# Fitting a minibinder to an SRPBCC family protein

The surface covered by this binder ran from a strand and its adjoining loop, across neighbouring loops, to a largely hydrophobic helix. It belonged to an SRPBCC family protein from the Terrabacteria group, and the 66-residue minibinder met it mainly with two helices. All structures and outcomes here were computed, so they are plausible predictions that no experiment has checked.

Target sequence: MAHIARTIEIDRPPEEIFDYITDLDRLTEWATMVKETRDLGERPIKQGTTFSQTVKAAGSVDIDCDWQVKQLERPRHVHYEATAPGGGEMQMSQTVTLLDGGRSRVEIDLDYEVPGGILGQIADKLVFEGQNEKEADASLANLKRILEGGESDTPRQ

Starting binder: NPFDFLSKETKQKLIPIVDIMIERFEDEYNYLHYSKNRKDPEIKRKMDTLLYLIYSLYAIRALLAQ

Co-folded model of the target and the binder:
């Protein structure tokens, strides 16, 4: 099981950040790895909500993941679990912590299994862990820019 | 590193070959992913095999590039 944890500080209150990151219809505005979210039956999301996604993986392949919200504690924490192709398990946590001065810290924690046994683990350690960290950093940077009034105020369809 | 017995020149010649293989397997995976038969158990098994091979090739490429 590989683990990725990345953080950013955003000059917005936790409720605003949390409501945006858990609005899964808007996920593609900031999350660079997500190509599509499907089958979201209820809004806002709650514990037990299920949905499917197409995500970019393994360099250039598009994979399907089936997600469920396992834990949700507005405005501080959400935990998702998924299965991916080949039966690999994934977990995603997003934590929003209030800081001094009305700022917040956002942390993304991703745990995932890679296909391919020992060779897959080597590929992950040498190649994909770093790529996934860069994508997480880019996604958090998008999030900061959007919420602080950045250039994505007018997203395209 | 299991490829340390190879010269740096040989490793550098092998990398483009591995890249071609990765590209072709990724293209086949995505073709199946967007096909209307992607939920067929036989197609899912083929896609799982392709993903295994793709990850293995990325590992080989990374070890050659060290």

Each variant was compared with the parent sequence, the best design up to that point. Swapped residues are always the binder's, and the residues they touch are the target's.

## Along the target's strand and helix

The first variant combined H33F, S56A and Y58K. His33 had lain along Asp62, Ile63 and Asp64, hydrogen bonding to the Asp62 backbone; Ser56 had touched Leu119, and Tyr58 had touched Gly59 and Phe128. It ranked lower. Phe33 gave up the bond but reached Thr54, and Ala56 kept its contact. Lys58 bonded to the Ala58 backbone but left Gly59, and was perhaps a poorer partner for Phe128 than a ring.

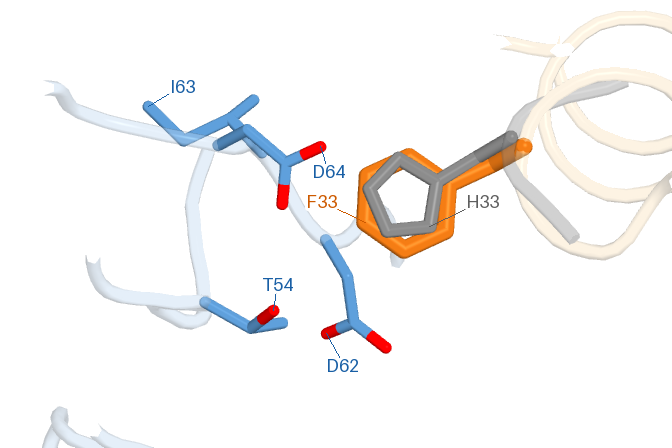
H33F beside target Thr54 and Asp62 to Asp64, with the old side chain gray, the new one orange and target residues blue. Only one of the repeated predictions is pictured each time, with dashes for its possible hydrogen bonds; only those that persist from model to model count as bonds in the text.

E26L and Y58W came next. Glu26 had rested on Ser60 and Val61, bonding to the Ser60 backbone, while Tyr58 covered Gly59 and Phe128. The pair scored below the parent. Trp58 preserved those contacts, but Leu26 only grazed the target and binder Asn30 lost its backbone bonds, suggesting a loosened polar anchor.

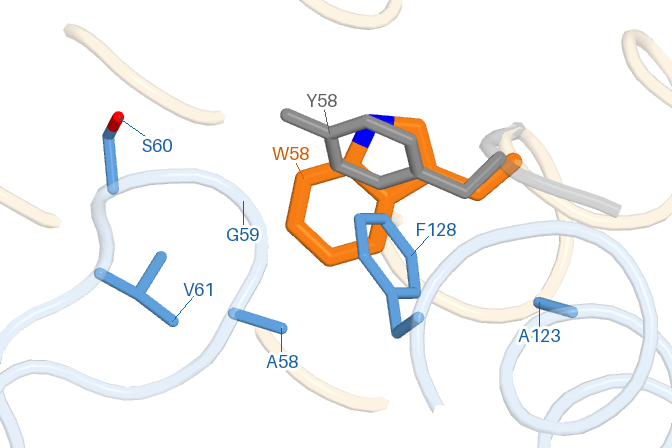
Y58W near target Gly59 and Phe128.

E26K, Y52Q and A59L replaced the same glutamate, a tyrosine lying on Gly116, and an alanine tucked against Leu119, Ile122 and Ala123. This variant was expected to be a much weaker binder. No reliable placement emerged; charge reversal, ring removal and crowding were all possible causes.

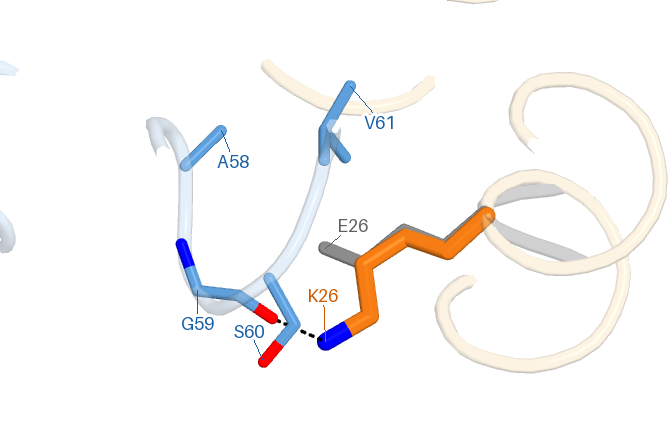
E26K beside target Ser60 and Val61.

Another variant carried N30R, Y34N and A59Y. Asn30 had bonded to the backbones of Ser60 and Asp62, Tyr34 to Asp62, and Ala59 had faced the target helix. It ranked far lower, with no dependable pose. Like leucine, tyrosine may have been too bulky at position 59, though the other swaps could also have been responsible.

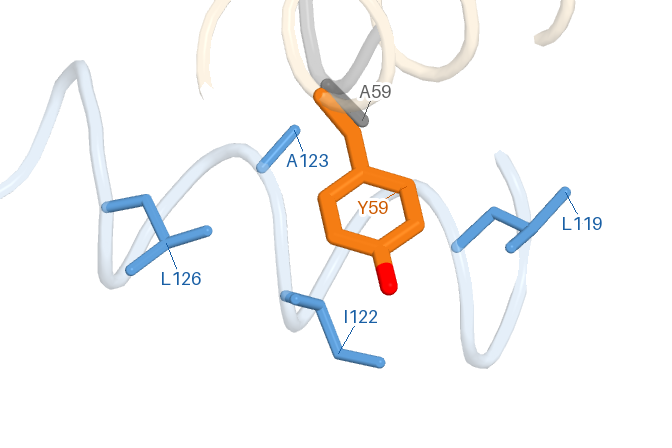
A59Y facing target Leu119, Ile122, Ala123 and Leu126.

## The aromatic residues and their surroundings

T10D changed a residue without steady target contact, while Y55Q removed a ring touching Ala58, Val114, Pro115, Gly120 and Phe128. Weaker binding was predicted. Gln55 retained only Phe128, probably because a slim polar side chain filled this hydrophobic site poorly.

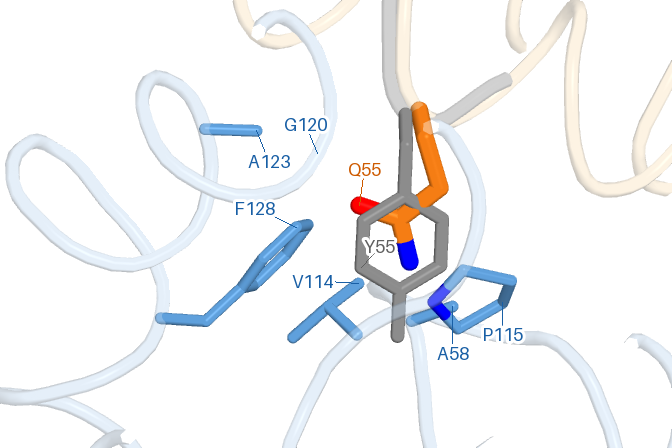
Y55Q among target Ala58, Val114, Pro115 and Phe128.

H33F returned with Y52A and L63N, altering the histidine on the strand, the tyrosine on Gly116 and a leucine against Ile122 and Leu126. The variant scored far below the parent and could not be placed with confidence. Since Phe33 had been accommodated earlier, lost hydrophobic packing at 52 or 63 seemed the likelier cause.

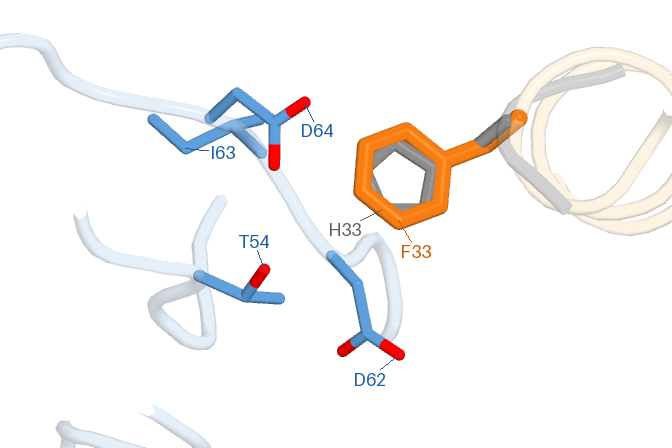
H33F overlaid on the parent's pose, near target Thr54 and Asp62 to Asp64.

Y55W and Y58D replaced both tyrosines flanking Phe128. The result ranked lower. Trp55 held only Pro115 and Phe128, and Asp58 merely brushed Val127 and Phe128. A larger ring apparently fitted less well, and a carboxylate offered little to these nonpolar neighbours.

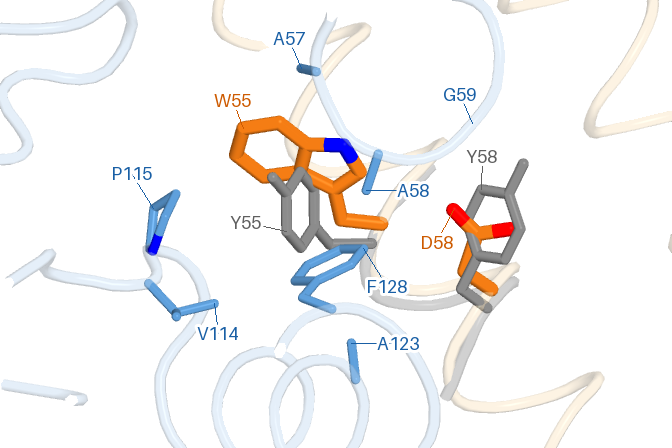
Y55W and Y58D around target Ala58, Pro115 and Phe128.

E26T and R38E altered the glutamate bonded to Ser60 and the binder's Arg38, which formed a salt bridge with Asp64 while lying near the target's own Arg38. This variant was expected to be a weaker binder. Thr26 touched Ser60 without bonding, and Glu38 faced Asp64 with like charge, so relieving one repulsion probably created another.

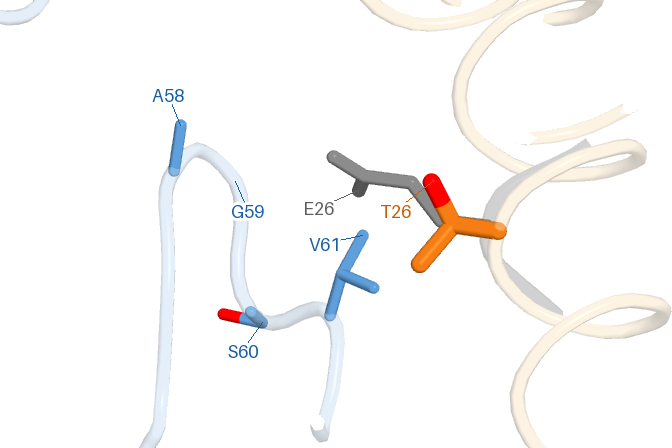
E26T near target Ser60 and Val61.

M21K, H33F and A59G changed a methionine with no steady target contact, the histidine along Asp62 to Asp64, and the alanine against the target helix. Together they scored above the parent and were carried forward. Phe33 again reached Thr54, Gly59 only skimmed the helix, and binder Tyr55 gained a bond to the Ala58 backbone. Broader strand packing or extra room at 59 may have helped, but neither was isolated.

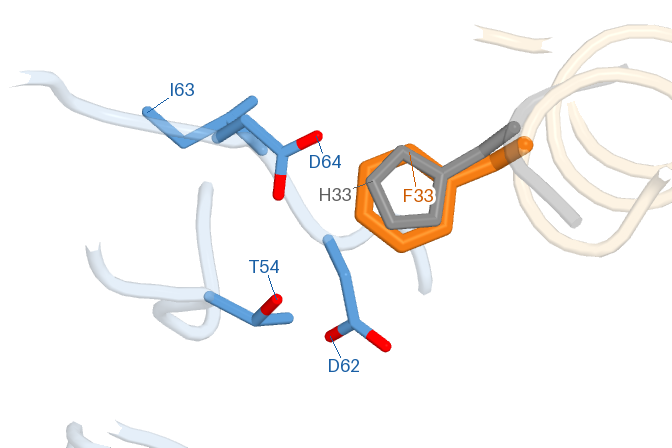
H33F against target Thr54, Asp62, Ile63 and Asp64.

## The target's loops and Phe128

On this new parent, E26M, Y55E and Y58R replaced the Ser60 anchor and both rings beside Phe128. The variant ranked far lower. Its pose was unresolved, plausibly because charges now faced a hydrophobic patch while the anchoring bond was gone.

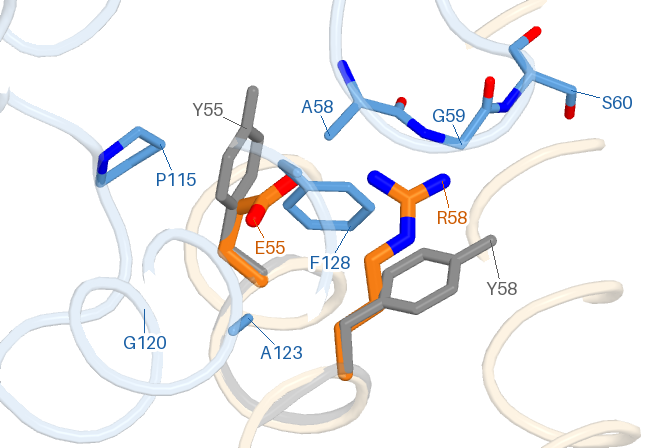
Y55E and Y58R overlaid on the parent's pose, near target Ala58, Pro115 and Phe128.

N1G changed the binder's first residue, which had no steady contact, and Y52F removed the hydroxyl from the ring on Gly116. Much weaker binding was predicted, with no trustworthy pose. The parent's contacts did not explain so large an effect.

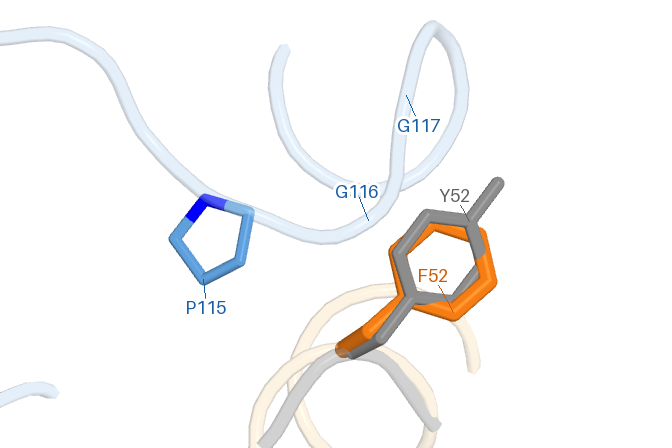
Y52F overlaid on the parent's pose, beside target Pro115, Gly116 and Gly117.

E26L, Y52S and Y55K removed the Ser60 bond, the ring on Gly116 and the ring between Ala58 and Pro115. This combination scored far below the parent. No convincing complex formed, perhaps because serine and lysine could not replace the broad aromatic faces.

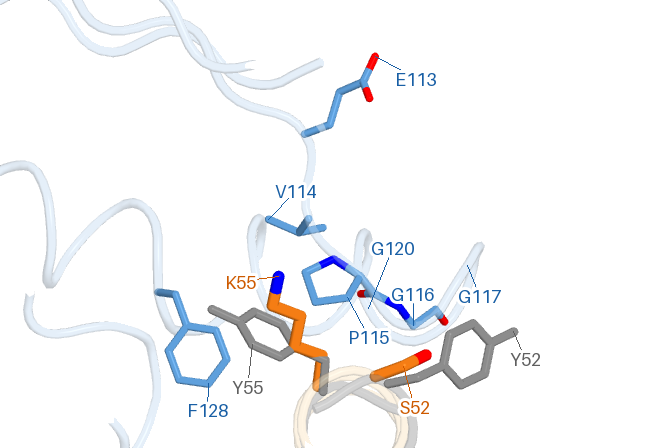
Y55K and Y52S overlaid on the parent's pose, near target Pro115, Gly116 and Phe128.

## Around target Asp62 and Gly116

Y34H replaced a tyrosine bonded to Asp62, and L57N a leucine without steady target contact. The variant was expected to be a much stronger binder and became the parent sequence. Neither new residue touched the target consistently. Binder Ser56 now packed on Gly116, but it and Glu26 each lost a bond to the target backbone, so the contacts left the gain unexplained.

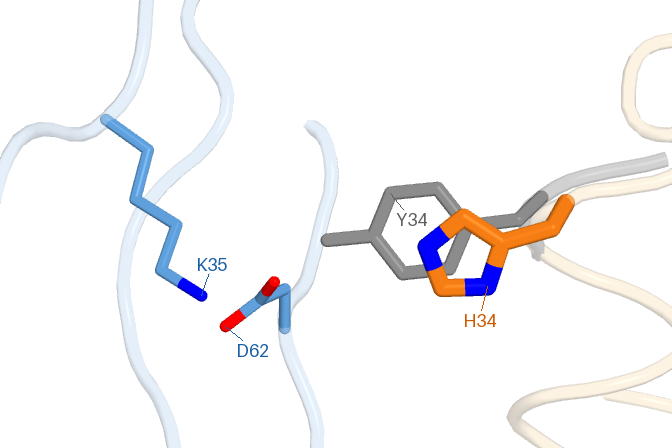
Y34H near target Lys35 and Asp62.

Y29L, F33S and D48H followed. Tyr29 had packed on Val61 and Asp62 and bonded to the latter's backbone, Phe33 had covered the strand, and Asp48 had touched Pro85 and bonded to the Gly86 backbone. The variant ranked lower. Leu29 kept only Val61, Ser33 bonded to the Asp62 backbone, and His48 touched Gly86 without bonding. New bonds from binder Asn30 and His34 apparently could not offset the lost packing.

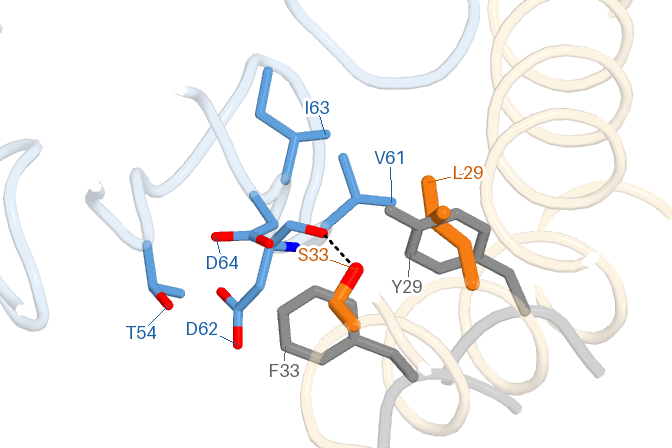
F33S and Y29L along target Thr54 and Val61 to Asp64.

T10E and K13E, both at positions without steady contact, accompanied Y52F over Gly116. This variant scored about level with the parent, which was retained. Phe52 still lay on Gly116, suggesting the hydroxyl was dispensable in this background.

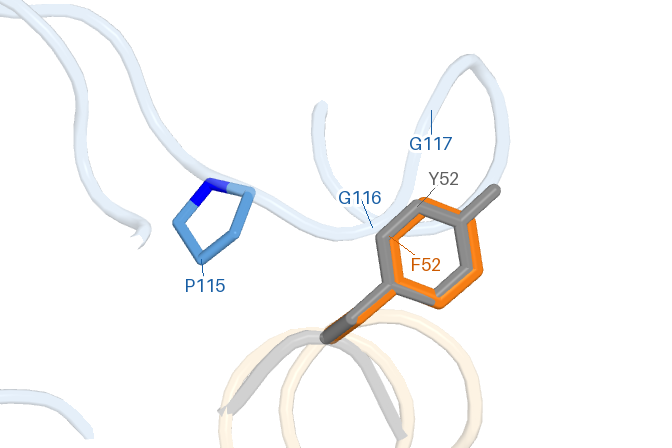
Y52F beside target Pro115, Gly116 and Gly117.

I20R and R45A, likewise without steady contacts, were also combined with Y52F over Gly116. The ranking was essentially unchanged, and the parent stayed. Phe52 again kept its contact, so the earlier drop may have reflected N1G or the different parent.

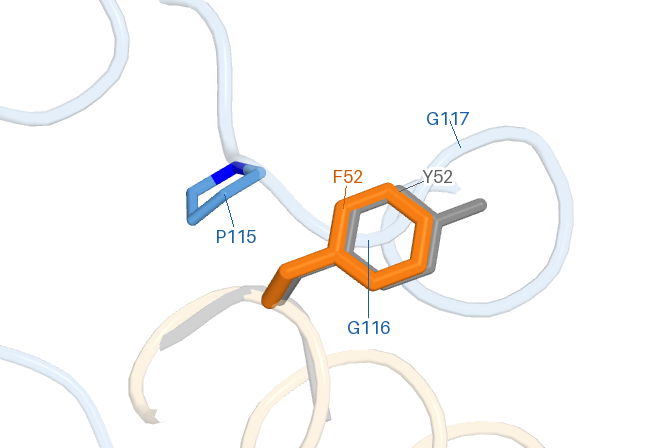
Y52F over the target loop from Pro115 to Gly117.

## The whole interface

The best design carried M21K, H33F, Y34H, L57N and A59G. It ranked far higher than the start, with a confidently predicted interface.

Final binder: NPFDFLSKETKQKLIPIVDIKIERFEDEYNYLFHSKNRKDPEIKRKMDTLLYLIYSNYGIRALLAQ

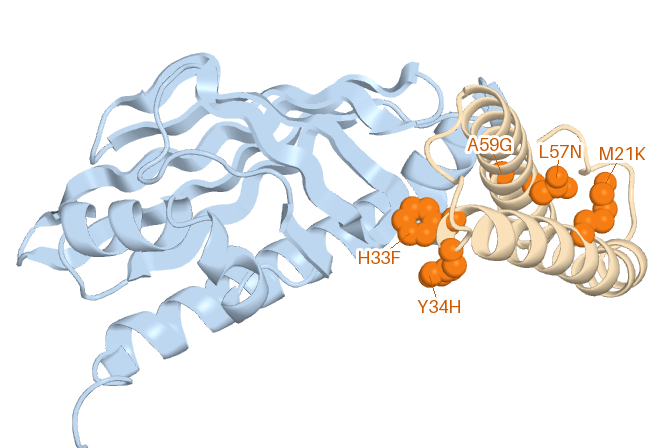
The final complex, with the target pale blue, the binder pale orange and changed side chains as orange spheres.

Because swaps came in groups, these preferences are inferences. Along the target's strand and adjoining loop, the predictions favored binder Glu26 and Asn30 for hydrogen bonds to Ser60, aromatic rings at 29 and 33, and positive charge near target Asp64. Binder Asp48 supplied a bond to the Gly86 backbone.

On the hydrophobic side, they favored binder Tyr55 and Tyr58 around target Phe128, tyrosine or phenylalanine at 52 over Gly116, a tiny residue at 59, and leucine at 63 against Ile122. His34 and Asn57 were favored as a pair, for reasons unclear. The changes to avoid, on these predictions, were bulk at 59, acid at 38, loss of Glu26, and replacing the rings at 52, 55 and 58 with small, polar or charged side chains.